The target was the penicillinase repressor from Clostridiales bacterium CHKCI001.

Target sequence: MKQYKKLSRTEMQFMELIWNHPEGITSSEIYPLFPQTMGAKSTLLRRIIKKGYARSEQIGKYTFYYPMVKRLEYEKLTLNAELEKKMGIELKTLFANLCGKESLSEEQNLKLEKLFEELSKKNE

Starting nanobody, numbered sequentially along the chain: DVQLQASGGGSVQAGGSLRLSCVASQNLPSNVATGWYRQVPGSQRERVALIVNDEKDYAGSVEGRFTISRDNAKNSIYLQMNNLKPEDSAVYYCRAILKKSYWGQGTQVTVSS

Modelled complex:
Amino acid sequence: MKQYKKLSRTEMQFMELIWNHPEGITSSEIYPLFPQTMGAKSTLLRRIIKKGYARSEQIGKYTFYYPMVKRLEYEKLTLNAELEKKMGIELKTLFANLCGKESLSEEQNLKLEKLFEELSKKNE
Amino acid sequence: DVQLQASGGGSVQAGGSLRLSCVASQNLPSNVATGWYRQVPGSQRERVALIVNDEKDYAGSVEGRFTISRDNAKNSIYLQMNNLKPEDSAVYYCRAILKKSYWGQGTQVTVSS
């Protein structure tokens, strides 16, 4: 069962860097860019990995970090979770509707329109 | 700071061989990770081979066909590519990893069937 988990603001800063280096970025490249202690940085990276958004690989003394979920996919996952929370719409019901058939009630459609308006303003 | 100059690319028929060279502008200690990546237009760069302290790591698609080596006296990193296939066609970049990555300018490898 896949659980969506939102990245904290600090975790997002690290994850943005990982997304910008799909070929792999090392801790020796990440750590100098951020002010936290080395232990705090290591903990933040482990949390991102535990949430499933990145993976690591050890080659010699180097730890490489790779994205496991593309930025757009992360944004879709968080949007879908917001929809499920605010509108009572299951993810599969929304996808069935988008795939070409009406399975949403009128009430659910109105909630969806309101949510999209809210998210558009928030993401300006 | 570190400049990397890649060379040795070219056109070859499938089954052929090429040897890529990458010369660093300064001596890099053997504990500095160096290696080769490749990129097809529209795709992300992918690791081909990496060497750190004589430990060698290869992508599965090239293992057994490609060999990475380092000559510290010449500040050079090499990639011997044998039994080349059309899917090996790409721009090959060398990389040295310190506090940041330094990349060579790339050398084109084209393998025709």

All structures, and all gains, losses and unchanged outcomes described here, were computed rather than measured.

The first mutant, with lysine in place of Asn31 in the binder's CDR1 and aspartate in place of Ser101 in its CDR3, was predicted to be severely damaging. No reliable pose emerged. Ser101 had hydrogen-bonded to target Glu29, including through the backbone, while Asn31 had grazed target Lys61 and Tyr62. Each mutation put a charge near a like charge, so repulsion at either site may have been responsible.

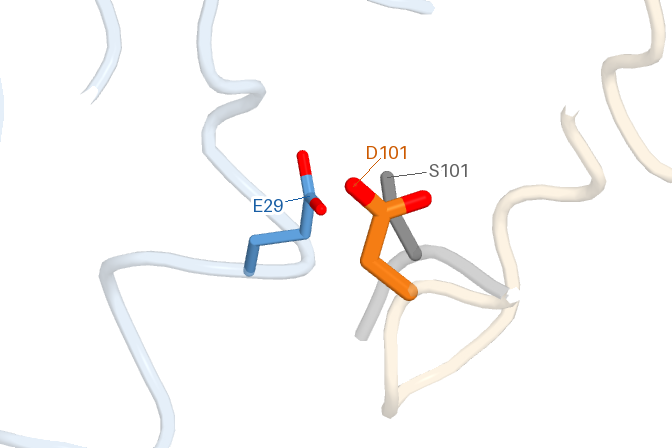
Aspartate in place of Ser101, overlaid on the earlier pose near target Glu29, with the old side chain gray, the new one orange and target residues blue. Dashes in these pictures mark polar contacts in a single prediction; some don't hold up in repeat predictions, and the text doesn't count them.

Proline in place of Ala33 in CDR1, with serine in place of Lys99 in CDR3, was expected to hurt. Binder Ala33 had rested against target Tyr62 and formed a backbone hydrogen bond with it, whereas Lys99 had only skirted target Ser28 and Glu29. Proline cannot donate a backbone hydrogen bond, but without a dependable pose the cause remained uncertain.

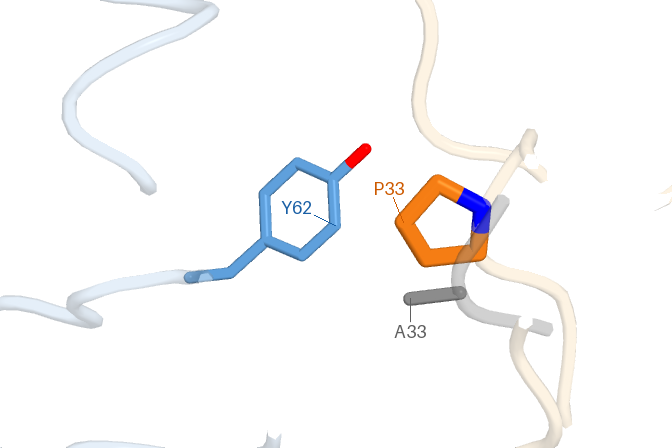
Proline in place of Ala33, with target Tyr62.

With threonine in place of Ile97 and proline in place of Ser101, both in CDR3, the modelled interface deteriorated sharply. Binder Ile97 had nestled among target Thr26, Glu29, Tyr62 and Phe64. The mutant could not be placed with confidence, perhaps because threonine offered this partly aromatic patch less nonpolar surface, or because proline could not reproduce serine's hydrogen bonds to target Glu29.

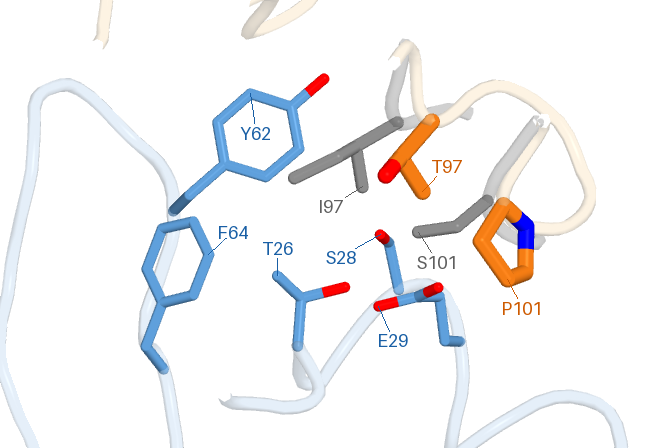
Threonine in place of Ile97 and proline in place of Ser101, overlaid on the earlier pose beside target Thr26, Ser28, Glu29, Tyr62 and Phe64.

Aspartate in place of Asn31, together with isoleucine in place of Glu55 in CDR2, was predicted to be advantageous. Where asparagine had made only glancing contact, binder Asp31 formed a salt bridge with target Lys61 and a backbone hydrogen bond with target Tyr62. Binder position 55 merely brushed target Gly60 before and after. Charge pairing was the likelier explanation, although the mutations were not separated. Both were carried forward in the new running best.

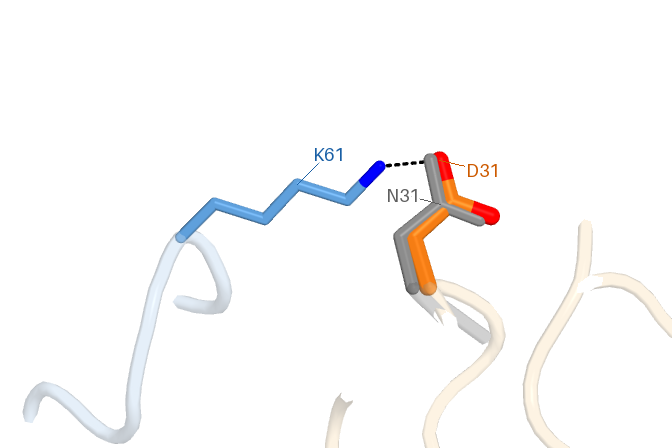
Aspartate in place of Asn31, with target Lys61.

A mutant bearing tryptophan in place of Leu50 in CDR2 and lysine in place of Ser101 was expected to hurt badly. It had no trustworthy pose. Binder Leu50 had lain against target Ile59 and Phe64, where an indole ring may have been too bulky. Lysine could in principle pair with target Glu29, but it lacked serine's short reach and hydroxyl.

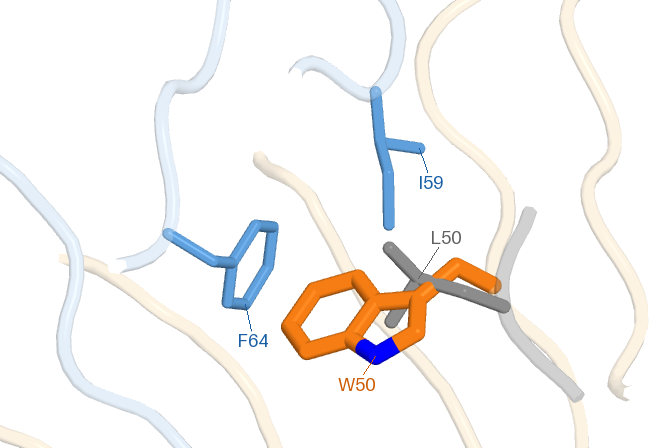
Tryptophan in place of Leu50, with target Ile59 and Phe64.

The combination of tryptophan in place of Asp57 in CDR2 and asparagine in place of Lys100 in CDR3 was predicted to be damaging. Binder Asp57 had contacted target Ile59 while sitting close to the like charge of target Glu57. Tryptophan lay against both and hydrogen-bonded to the glutamate, and binder Arg47 gained contact with target Phe64 and Tyr66. Binder position 100 stayed at the fringe of target Glu29. These apparently favorable contacts did not explain the decline.

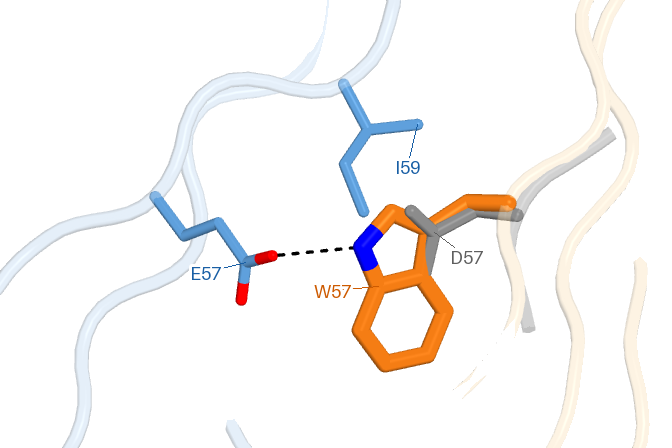
Tryptophan in place of Asp57, with target Glu57 and Ile59.

Methionine in place of Leu98 and threonine in place of Ser101, both in CDR3, caused the modelled interface to deteriorate. Binder position 98 kept its backbone hydrogen bond to target Ser28, and Thr101 kept serine's bonds to target Glu29. Threonine's extra methyl group or methionine's flexibility may have carried a cost, but the contacts revealed none.

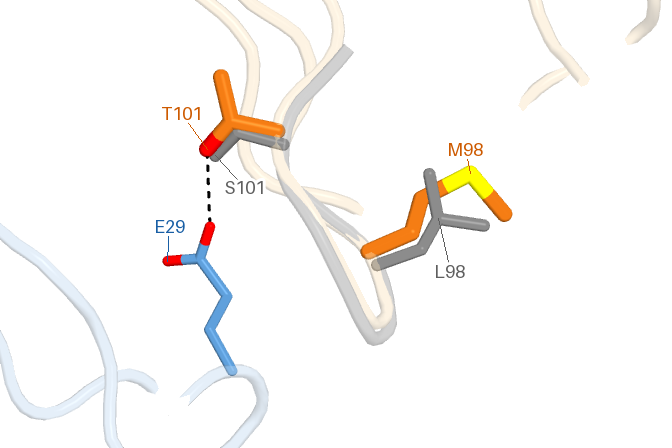
Methionine in place of Leu98 and threonine in place of Ser101, with target Glu29.

Introducing methionine in place of Ala33 and histidine in place of Ser101 was predicted to be highly damaging. No credible pose was obtained. Both mutations enlarged small binder residues whose backbones had approached the target closely, at its Tyr62 and Glu29 respectively, so crowding at either was plausible.

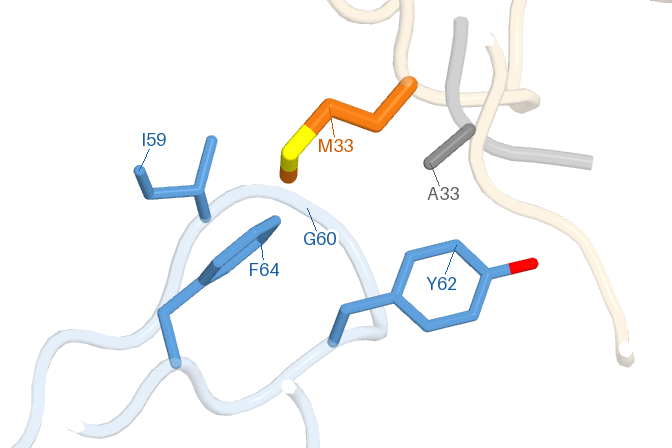
Methionine in place of Ala33, with target Ile59, Gly60, Tyr62 and Phe64.

Valine in place of Ile55, paired with threonine in place of Lys100, was expected to hurt. The shorter valine lost isoleucine's faint contact with target Gly60, while binder position 100 remained marginal to target Glu29. Reduced reach or the lost positive charge might have mattered, though such small contact changes offered little explanation.

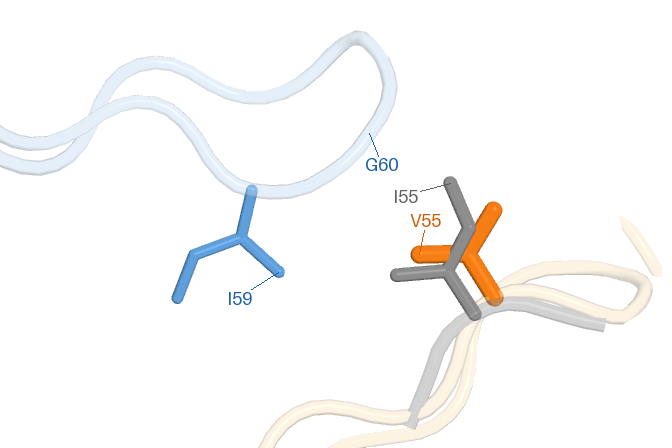
Valine in place of Ile55, with target Ile59 and Gly60.

With valine in place of Asp57 and serine in place of Lys99, the modelled interface improved. Binder Val57 retained the contact with target Ile59 and removed the negative charge beside target Glu57, so a compact nonpolar group probably suited this spot. Binder Ser99 gave up the contact that lysine had made with target Pro32 in the running best, and only skimmed target Ser28 and Glu29. Binder Asp31 also lost its backbone bond to target Tyr62. Neither mutation could be credited alone, and both entered the running best.

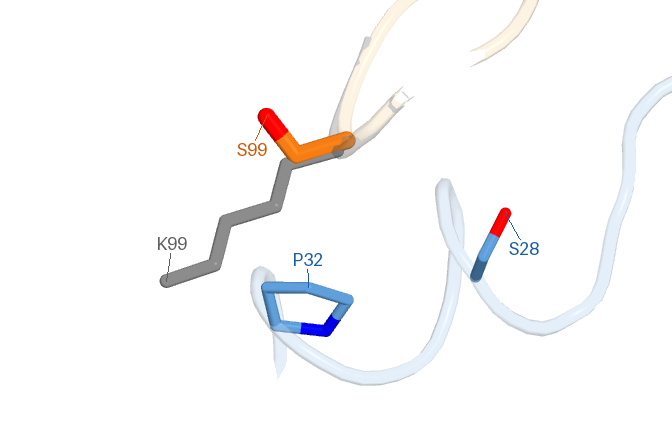
Serine in place of Lys99, with target Ser28 and Pro32.

Proline in place of Ala33, now with arginine in place of Lys100, was predicted to be tolerated, leaving the running best unchanged. Proline still lay against target Tyr62 but lost the backbone hydrogen bond. Binder Ile97 lost its packing and backbone bond with that tyrosine, while binder Asp31 regained its own bond, perhaps in compensation. Arg100 stayed peripheral to target Glu29. Proline was therefore not invariably harmful here, despite the second mutant's result.

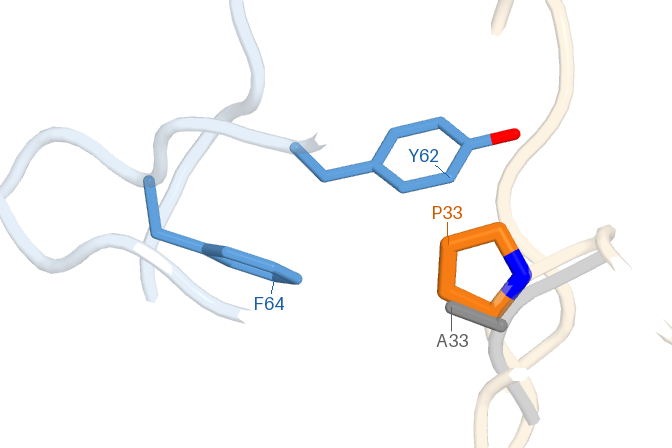
Proline in place of Ala33, with target Tyr62 and Phe64.

Threonine in place of Val32 in CDR1 and asparagine in place of Leu98 were together expected neither to help nor to hurt. Binder position 32 remained at the edge of target Tyr62, and position 98 still bonded to target Ser28 through the backbone. Neither side chain appeared to contribute much, and the mutations were not retained.

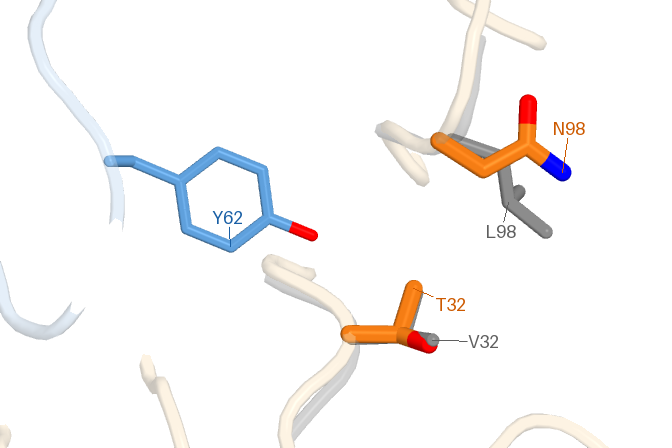
Threonine in place of Val32 and asparagine in place of Leu98, with target Tyr62.

The modelled interface deteriorated greatly with glutamine in place of Lys100 and lysine in place of Ser101. Binder Lys101 abandoned target Glu29, instead lying against target His21 and forming a salt bridge with target Glu23, while Gln100 made no lasting contact. The hydrogen bonds from binder Arg95 to target Gly24 and from binder Leu98 to target Ser28 also disappeared. The new salt bridge seemed a poor exchange for the network that had held CDR3.

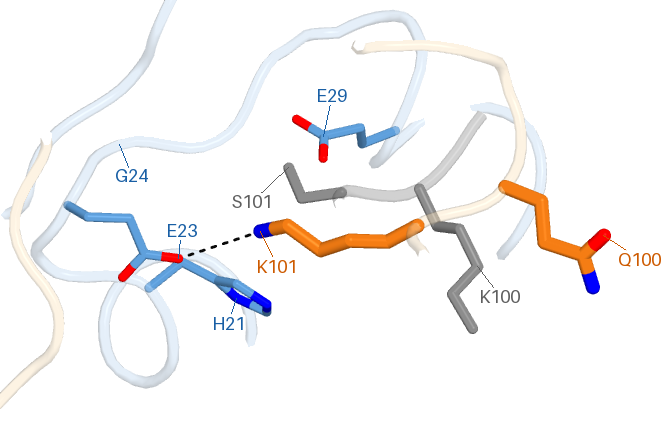
Glutamine in place of Lys100 and lysine in place of Ser101, with target His21, Glu23, Gly24 and Glu29.

A mutant with leucine in place of Ile55 and histidine in place of Lys100 was predicted to be tolerated, without displacing the running best. Leucine settled against target Ile59, whereas isoleucine had only grazed it and target Gly60. Histidine remained as marginal to target Glu29 as lysine had been, suggesting some latitude at both binder positions.

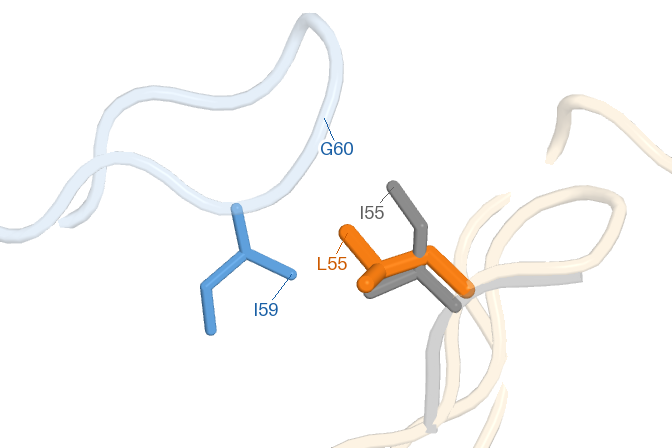
Leucine in place of Ile55, with target Ile59 and Gly60.

Serine in place of Val57, with lysine in place of Ser99, was expected to hurt considerably. Binder Ser57 still touched target Ile59, Lys99 only brushed target Ser28 and Glu29, and binder Asp31 recovered its backbone bond to target Tyr62. The contacts thus did not account for so large a decline. A polar hydroxyl may have been a poorer partner for isoleucine, although the restored lysine could also have contributed.

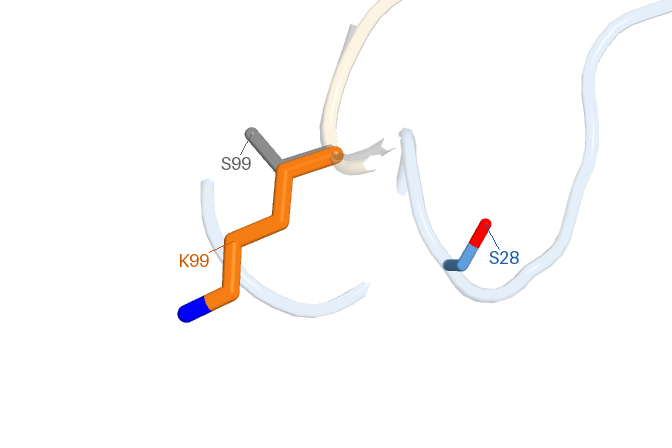
Lysine in place of Ser99, with target Ser28.

Isoleucine in place of Val52 in CDR2, combined with lysine in place of Arg95 in CDR3, was predicted to be strongly damaging. Binder Ile52 kept valine's contact with target Tyr62 and added target Ile59. Binder Lys95, however, lost both arginine's salt bridge to target Glu29 and its hydrogen bond to the backbone of target Gly24, making only slight contact with target Glu23 and Gly24. Positive charge alone was probably insufficient, since arginine's longer, forked side chain could engage two partners at once.

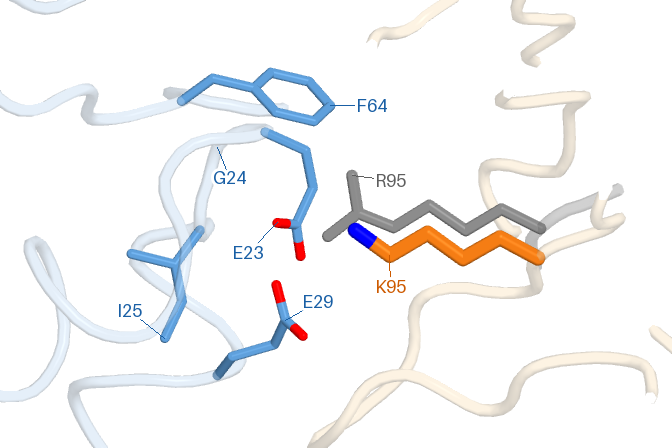
Lysine in place of Arg95, with target Glu23, Gly24, Ile25, Glu29 and Phe64.

The best design overall was the tenth mutant, carrying Asp31, Ile55, Val57 and Ser99. Its interface was confidently modelled and was predicted to be much better than that of the starting nanobody.

Final sequence: DVQLQASGGGSVQAGGSLRLSCVASQNLPSDVATGWYRQVPGSQRERVALIVNDIKVYAGSVEGRFTISRDNAKNSIYLQMNNLKPEDSAVYYCRAILSKSYWGQGTQVTVSS

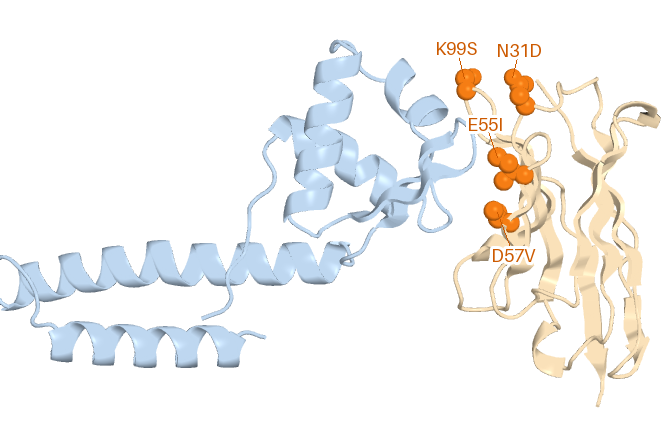
The final complex, with the target pale blue, the binder pale orange and side chains differing from the start shown as orange spheres.

Taken together, the predictions favored a binder that met target Glu29 with Arg95 and the small, hydroxyl-bearing Ser101, and target Lys61 with an acidic residue at position 31. Over the target's Ile59, Tyr62 and Phe64, they favored small to medium nonpolar side chains, supplied by binder Ala33, Leu50, Val52, Val57 and Ile97. The binder's framework contacts were never mutated: Arg47 engaged target Glu57 and Tyr66, Tyr37 and Trp103 lay against target Glu23, and Gln44 met target Pro22. Binder positions 32, 55, 98 and 100 accepted some substitutions.

Because mutations always came in pairs, the cautions remained inferences. The predictions argued against replacing binder Ser101, since every mutant that did so fared worse, and against lysine at 95 or threonine at 97. They also disfavored bulky residues at binder positions 33, 50 and 57, serine at 57, and like charges facing the target's Glu29, Glu57 or Lys61.